Designing a nanobody against a RES domain-containing protein

The site on this RES domain-containing protein, from a hydrothermal vent metagenome, poses a problem of mixed chemistry. Isoleucines and a methionine lie among acidic and basic residues, so a binder must cover greasy surface without stranding nearby charges. All structures and outcomes here are computed predictions, and none comes from an assay.

Target sequence, possibly one domain of the protein: MNDYYYHRASPLEAGFFESDVSLKDLSENKSKASQVYLPEPVHLKLLDDIDYQSLEDILFTPLSLIRNDVLNSLLSINLYQTQFLPVDIEQDERFSEDYFILYNYNMIPSKEAIVQTEKDSNTVNKKINWDNLAKRPLDQRMLFYIENEPNITIVHQSIKEIFNEAEIEWDFIKMT

Starting nanobody: EVQLVESGGGLVQAGGSLRLSCVASGITIKGRDLAWYRQPPGNERDWVATITPKGTYYADSVKGRFTVSRDNAKNTLYLQMNSLEPEDTATYYCWDFEEFIWGQGTLVTVSS

Structure prediction before any mutation:
Amino acid sequence: MNDYYYHRASPLEAGFFESDVSLKDLSENKSKASQVYLPEPVHLKLLDDIDYQSLEDILFTPLSLIRNDVLNSLLSINLYQTQFLPVDIEQDERFSEDYFILYNYNMIPSKEAIVQTEKDSNTVNKKINWDNLAKRPLDQRMLFYIENEPNITIVHQSIKEIFNEAEIEWDFIKMT
Amino acid sequence: EVQLVESGGGLVQAGGSLRLSCVASGITIKGRDLAWYRQPPGNERDWVATITPKGTYYADSVKGRFTVSRDNAKNTLYLQMNSLEPEDTATYYCWDFEEFIWGQGTLVTVSS
């Protein structure tokens, strides 16, 4: 059985950190489905009024910021077209290396992933073609996004099962 | 079958207001994550606003001017657009995250 989920994350990216050109550049590369090479960790400066302990394992951005223990839970699988980018978080001259960017550039083209539905002559809806996606090898559909929608991360039930076993709580909403 | 039908677009002067509607059928919008996206002419689709049970969220370019809301009794999502600017000219789409589905869109043109 192949159930899929999207990750409901709050759009908090700009409210926690000082403006960061690196995050914008990475978001653009994700939109182009391109891998990245970064010779240095991504440096983020946490705003002075944000409590570092209030950061959860995953912060919503076009790019997910994940804690070490989330990364460790994912080491049991081979995530297709995914990079874990080290991050340095600075606040008040203190530095933390507890986080990584989960940079997934596994884009499934719209022609493959989307089918149009028509009800009336004036209505054309588009939705995911789950049967066509299932033709891909499982490793290529465990963690992905659909062309032109890089901000919506879709995961296969196998990822959700790994997180459940590790007692990592992500806000996964089952897709239909 | 699930359908989303956007309406309420049109031509409006800069500084004006417009309310878009999205009527859903085949799903009940109560408790769902729904969004508005827009596609300016010749450009890629941009996120505008999202409504979830946890709250409402807005792109920086529309924050303070646009308001997303829903009427569960009418199964309808709304986008109230105030202080419209020519840069808001686009086709606006209603989006459901669970079905990963959107409608045909409604065109908004803001004249200077």
């Amino acid at each position: 059985m192949n159930d899929y989920y999207y990750h409901r994350a709050s759009p908090l990216e700009a409210g926690f950190f000082e403006s960061d050109v690196s995050l914008k550049d990475l978001s653009e590369n994700k939109s182009k489905a391109s891998q990245v090479y970064l010779p240095e960790p991504v440096h983020l400066k946490l705003l002075d009024d944000i409590d570092y302990q209030s950061l959860e394992d995953i912060l919503f951005t076009p790019l997910s910021l994940i804690r070490n223990d989330v990364l460790n839970s994912l080491l049991s699988i081979n995530l297709y077209q995914t990079q874990f980018l080290p991050v340095d978080i600075e606040q008040d001259e203190r530095f933390s290396e507890d986080y990584f960017i989960l940079y997934n550039y596994n884009m499934i083209p719209s022609k493959e992933a989307i089918v149009q539905t028509e009800k009336d002559s004036n209505t054309v809806n588009k939705k995911i073609n789950w049967d066509n996606l299932a033709k891909r090898p499982l490793d290529q559909r465990m963690l992905f996004y659909i062309e032109n929608e890089p901000n919506i991360t879709i995961v296969h039930q196998s990822i959700k099962e790994i997180f459940n076993e590790a007692e990592i709580e992500w806000d996964f909403i089952k897709m239909t | 079958e699930v359908q989303l039908v956007e309406s309420g677009g049109g031509l409006v002067q800069a500084g004006g207001s417009l309310r878009l509607s999205c009527v859903a059928s085949g799903i009940t919008i109560k408790g769902r994550d729904l969004a508005w996206y827009r596609q300016p002419p010749g450009n890629e689709r941009d996120w505008v606003a999202t409504i979830t049970p946890k709250g409402t969220y807005y792109a920086d370019s529309v924050k303070g001017r646009f308001t997303v809301s829903r009427d569960n009794a009418k199964n309808t999502l709304y986008l109230q657009m105030n202080s419209l600017e020519p840069e808001d000219t686009a086709t606006y789409y209603c989006w459901d995250f669970e079905e990963f589905i959107w409608g045909q869109g409604t065109l908004v043109t803001v004249s200077s």

Residues are numbered sequentially along each chain, without an antibody numbering scheme. Each candidate is made from the best design so far and compared with it.

The first candidate, I101Q in CDR3, is expected to hurt. The binder's Ile101 lies against target Asn125, Lys126 and Lys127, and with glutamine the complex cannot be modelled reliably. These neighbours are polar, but isoleucine may suit the carbon stretches of their side chains, so it stays.

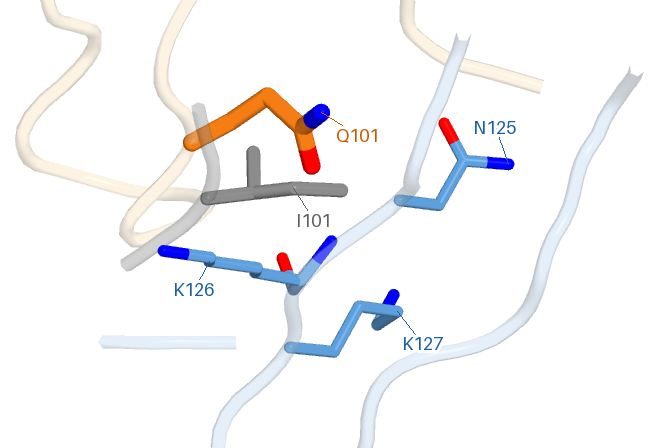
I101Q beside target Asn125, Lys126 and Lys127, with the old side chain gray, the new one orange and target residues blue. These views use one predicted model apiece and draw its polar contacts as dashes; the text follows the consensus of the predictions, so the two can differ.

G31D in CDR1, with F97P and E99S in CDR3, is expected to help. Binder position 31 loses a faint contact with target Arg8, and Pro97 keeps the phenylalanine's contact with target Tyr6 but not Ile152. Ser99 only grazes target Lys127 and Thr176, where glutamate made a salt bridge and a hydrogen bond. These losses do not explain the gain, and no single change can be credited. All three are carried forward.

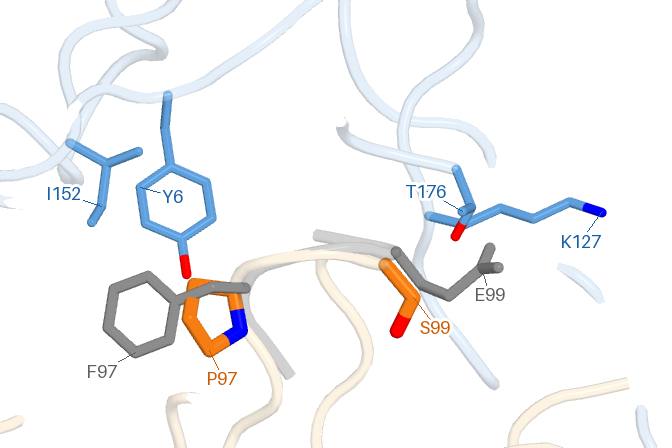
F97P and E99S near target Tyr6, Lys127, Ile152 and Thr176.

Combining K54E in CDR2 with P97F and F100H is expected to hurt badly, and no dependable pose emerges. The binder's Lys54 pairs with target Asp171, which glutamate would repel. Its Phe100 sits against target Ile114, Ile128, Ile146 and Glu149, a mostly greasy patch that may suit histidine poorly. The effects cannot be separated from each other or from replacing Pro97.

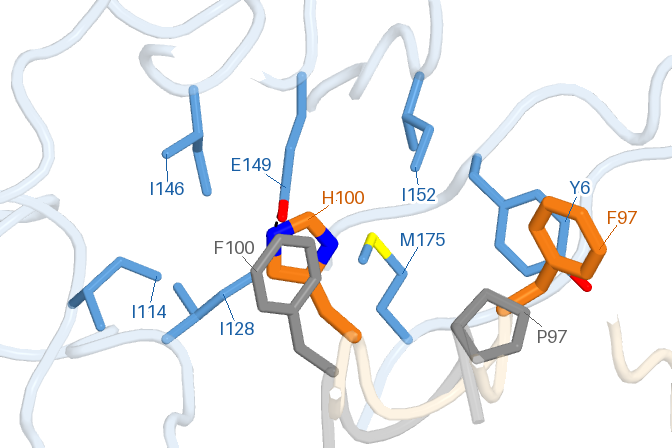
F100H and P97F near target Tyr6, Ile114, Ile128, Ile146 and Glu149.

F100Y alone is expected to hurt. Tyrosine keeps the three target isoleucines and reaches Ile154 and Met175, but loses Glu149. The binder's Glu1 also loses its salt bridge to target Lys119. Burying a hydroxyl among hydrocarbon side chains may cost more than the added contact returns.

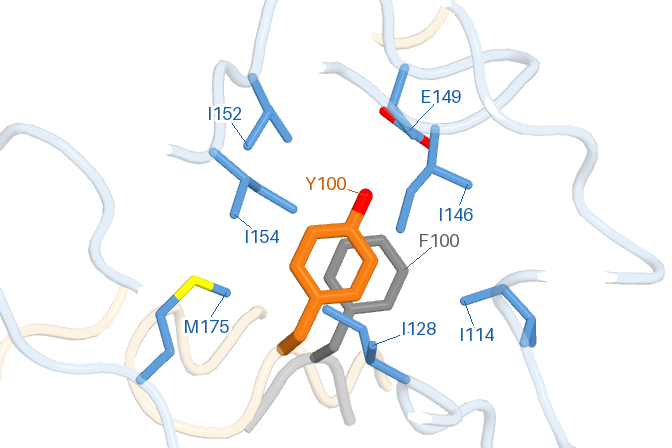
F100Y among target Ile114, Ile128, Ile146, Ile154 and Met175.

At the same position, F100W is expected to help. Tryptophan keeps all of phenylalanine's partners and adds target Ile152, Ile154 and Met175. The Glu1 salt bridge disappears here too, so its loss does not distinguish tyrosine from tryptophan. The broad, largely nonpolar indole probably fills the patch better, and Trp100 joins the best design so far.

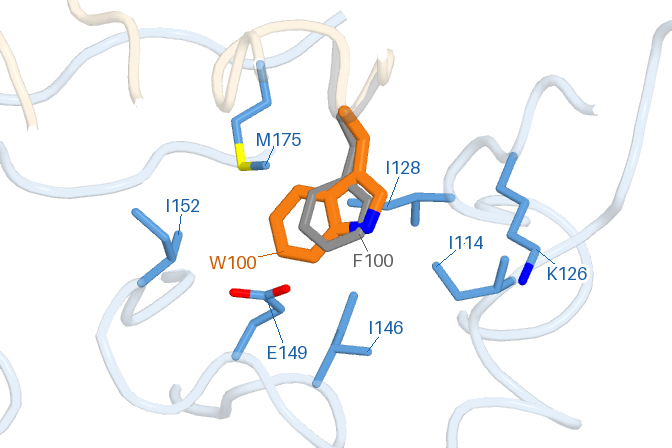
F100W among target Ile114, Ile128, Ile146, Glu149, Ile152 and Met175.

The candidate with D33S, K54I and E98D is expected to hurt severely, and the nanobody cannot be placed with confidence. In CDR1, the binder's Asp33 forms a hydrogen bond with target Tyr6 and a salt bridge with Arg8. This candidate removes that charge and the one on Lys54, while shortening Glu98, which rests on target Ile173. Losing two ion pairs is a plausible cause, though neither is isolated.

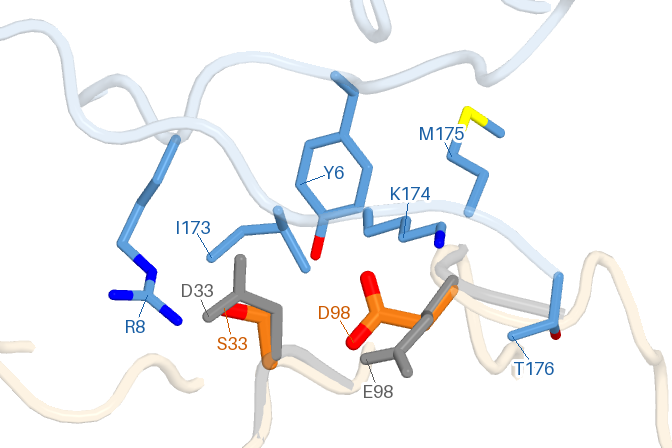
E98D and D33S, laid onto the earlier design's pose, near target Tyr6, Arg8, Ile173 and Thr176.

With P97A, the change is expected to hurt. Alanine touches target Tyr6 just as proline does, so the contacts say little. Proline may help by restricting the CDR3 backbone.

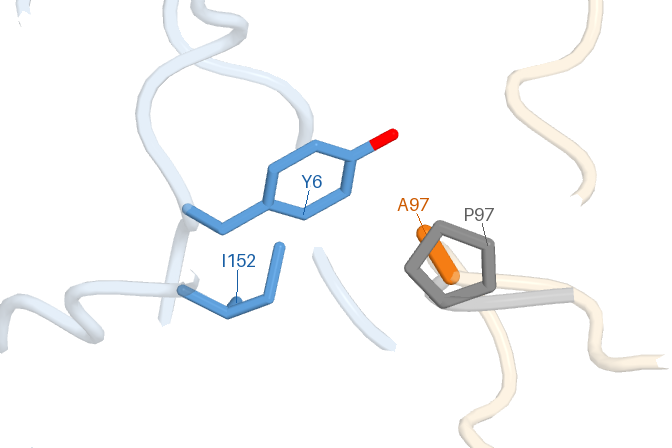
P97A near target Tyr6 and Ile152.

Restoring the starting residue with P97F is also expected to hurt. Phenylalanine keeps target Tyr6 and regains Ile152, but the extra contact evidently does not make up for replacing proline. Pro97 stays.

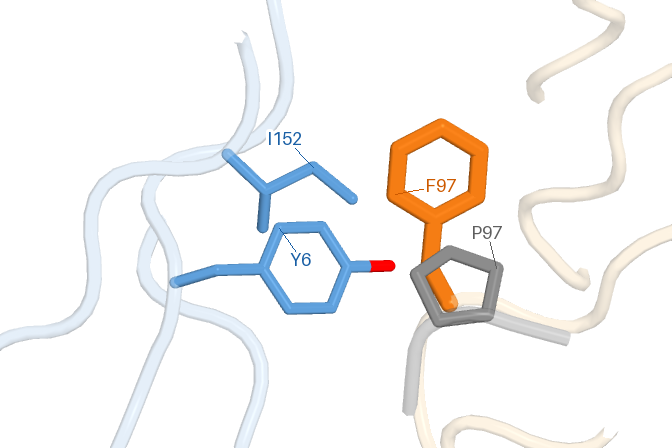
P97F near target Tyr6 and Ile152.

K54Y is expected to hurt a great deal. Tyrosine keeps lysine's contact with target Arg8 and adds Ser10 and Pro11, but offers Asp171 only a hydrogen bond in place of a salt bridge. The positive charge seems to be worth more than the added surface.

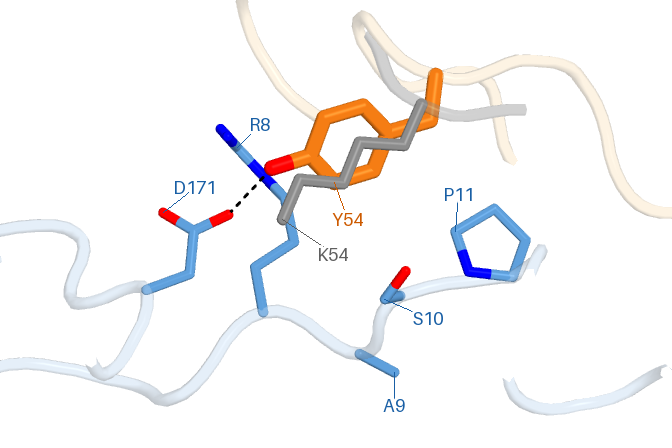
K54Y beside target Arg8, Ser10, Pro11 and Asp171.

Together, P53N, Y57W and E98D are expected to hurt heavily. Beforehand, the binder's CDR2 residues Pro53 and Tyr57 lie against target Arg8 and Pro11 respectively, and Glu98 against Ile173. Afterwards there is no trustworthy complex to inspect, so the cause remains open.

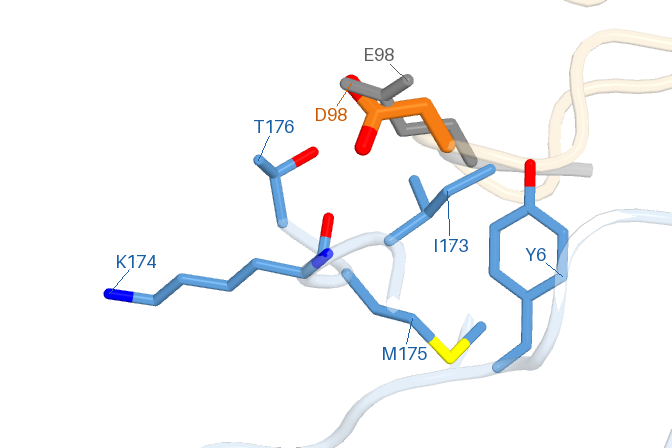
E98D near target Ile173, Lys174, Met175 and Thr176.

Three CDR2 changes, P53F, K54T and Y58F, are likewise expected to hurt greatly, and leave the binding position uncertain. The binder's Tyr58 only brushes target Glu13, whereas Pro53 and Lys54 both rest on Arg8. Threonine also cannot form the salt bridge to target Asp171, a possible but unproven explanation.

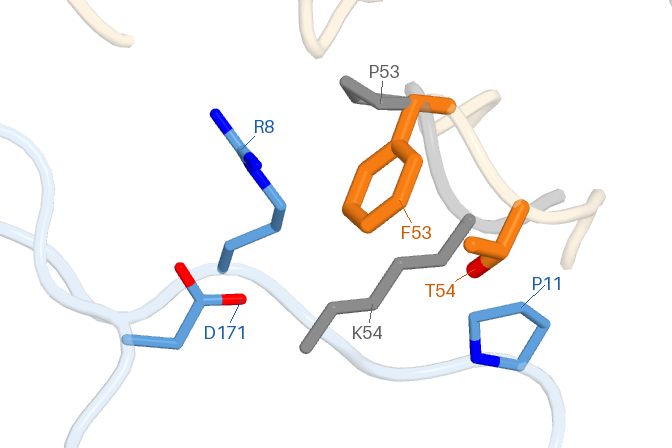
K54T and P53F near target Arg8, Pro11 and Asp171.

Trimming a CDR3 side chain with E98A is expected to help. Alanine gives up target Ile173 but keeps the backbone-to-backbone hydrogen bond with Thr176. Nearby, the binder's Tyr37 and Trp95 settle on target Pro150, while Tyr37 loses a hydrogen bond to Glu149 and Trp100 loses Ile114 and Ile152. The glutamate had no salt bridge, so removing it may avoid the cost of partly burying an unpaired charge. Ala98 is carried forward.

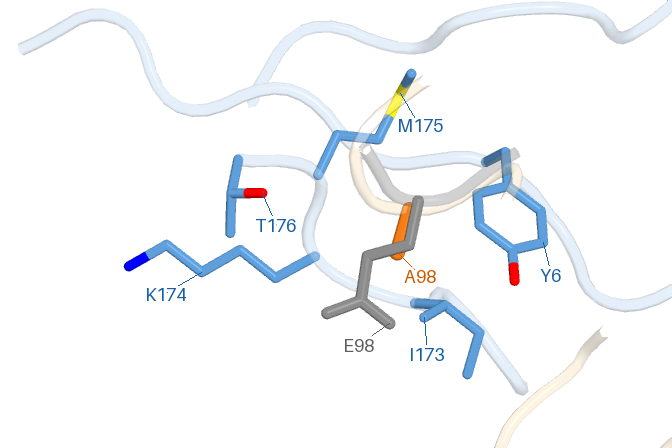
E98A near target Tyr6, Ile173, Met175 and Thr176.

D33F is expected to hurt sharply. Phenylalanine still touches target Tyr6 and Arg8, but the hydrogen bond and salt bridge vanish and the nanobody shifts. This part of the target appears to need the carboxylate as well as close packing.

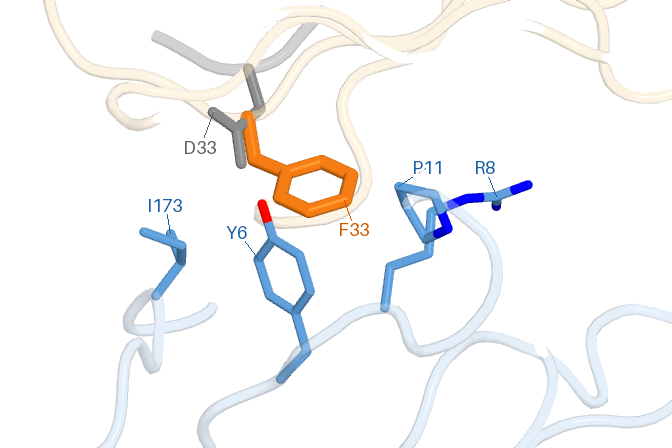
D33F near target Tyr6, Arg8, Pro11 and Ile173.

The change P53K is expected to hurt considerably. Proline rests on target Arg8, while lysine finds no lasting partner, and the binder's Trp100 loses a hydrogen bond to target Glu149. Repulsion from the arginine or a looser CDR2 could be responsible.

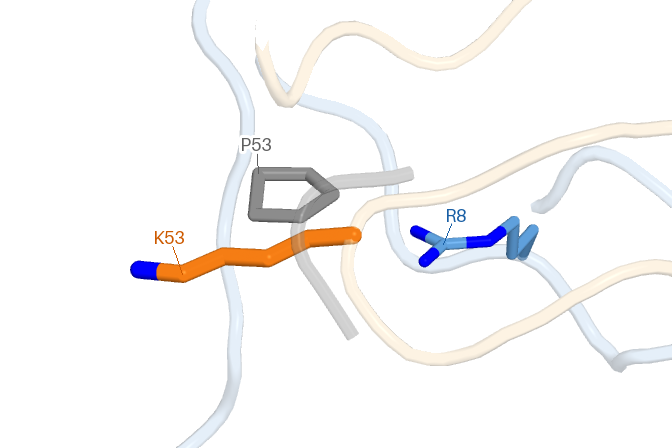
P53K beside target Arg8.

Tried with Ala98 in place, P97F is expected to make little difference. Phenylalanine again adds target Ile152 to the Tyr6 contact, and the binder's Trp100 also regains Ile152. Proline's earlier advantage thus seems to depend on its neighbours. The best design so far is unchanged.

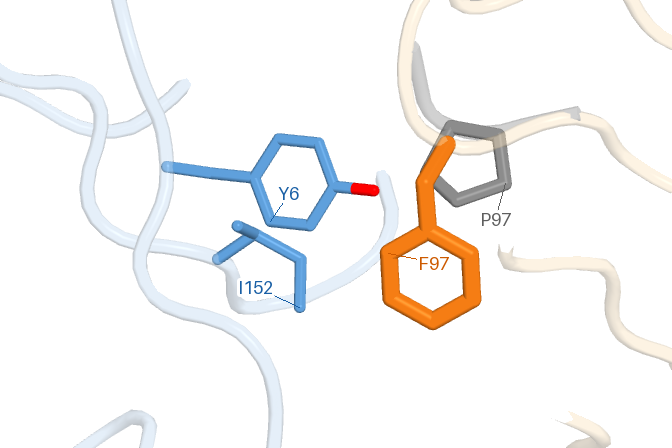
P97F in the Ala98 design, near target Tyr6 and Ile152.

The best design overall carries G31D, F97P, E98A, E99S and F100W. It has a confidently modelled interface and is predicted to bind far better than the starting nanobody.

Final sequence: EVQLVESGGGLVQAGGSLRLSCVASGITIKDRDLAWYRQPPGNERDWVATITPKGTYYADSVKGRFTVSRDNAKNTLYLQMNSLEPEDTATYYCWDPASWIWGQGTLVTVSS

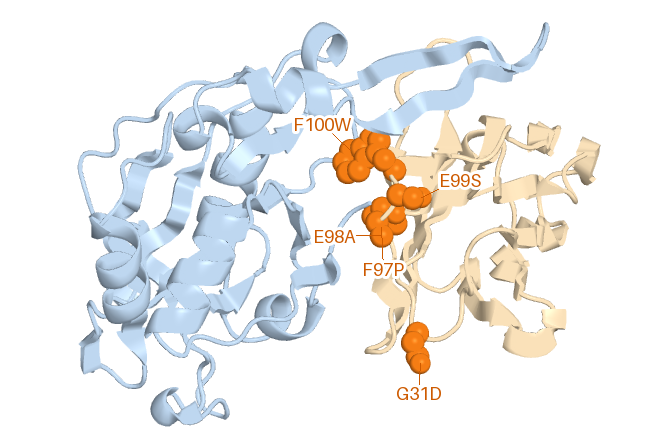
The final complex, with the target pale blue, the binder pale orange and side chains that differ from the start as orange spheres.

For this target, the predictions favor a large, mostly nonpolar ring at binder position 100, with tryptophan covering target Ile128, Ile146, Ile154 and Met175. They also favor two matched charges, the binder's Asp33 at target Arg8 and Tyr6, and its Lys54 at target Asp171. Binder position 98 does well with a small, neutral side chain while its backbone bonds to target Thr176. Proline suits binder positions 53 and 97, although phenylalanine matches it at 97 once Ala98 is present, and isoleucine is preferred to glutamine at 101. The predictions argue against tyrosine in the isoleucine patch, lysine at 53, and trading the charge at 33 or 54 for an aromatic ring, even one that touches more of the target.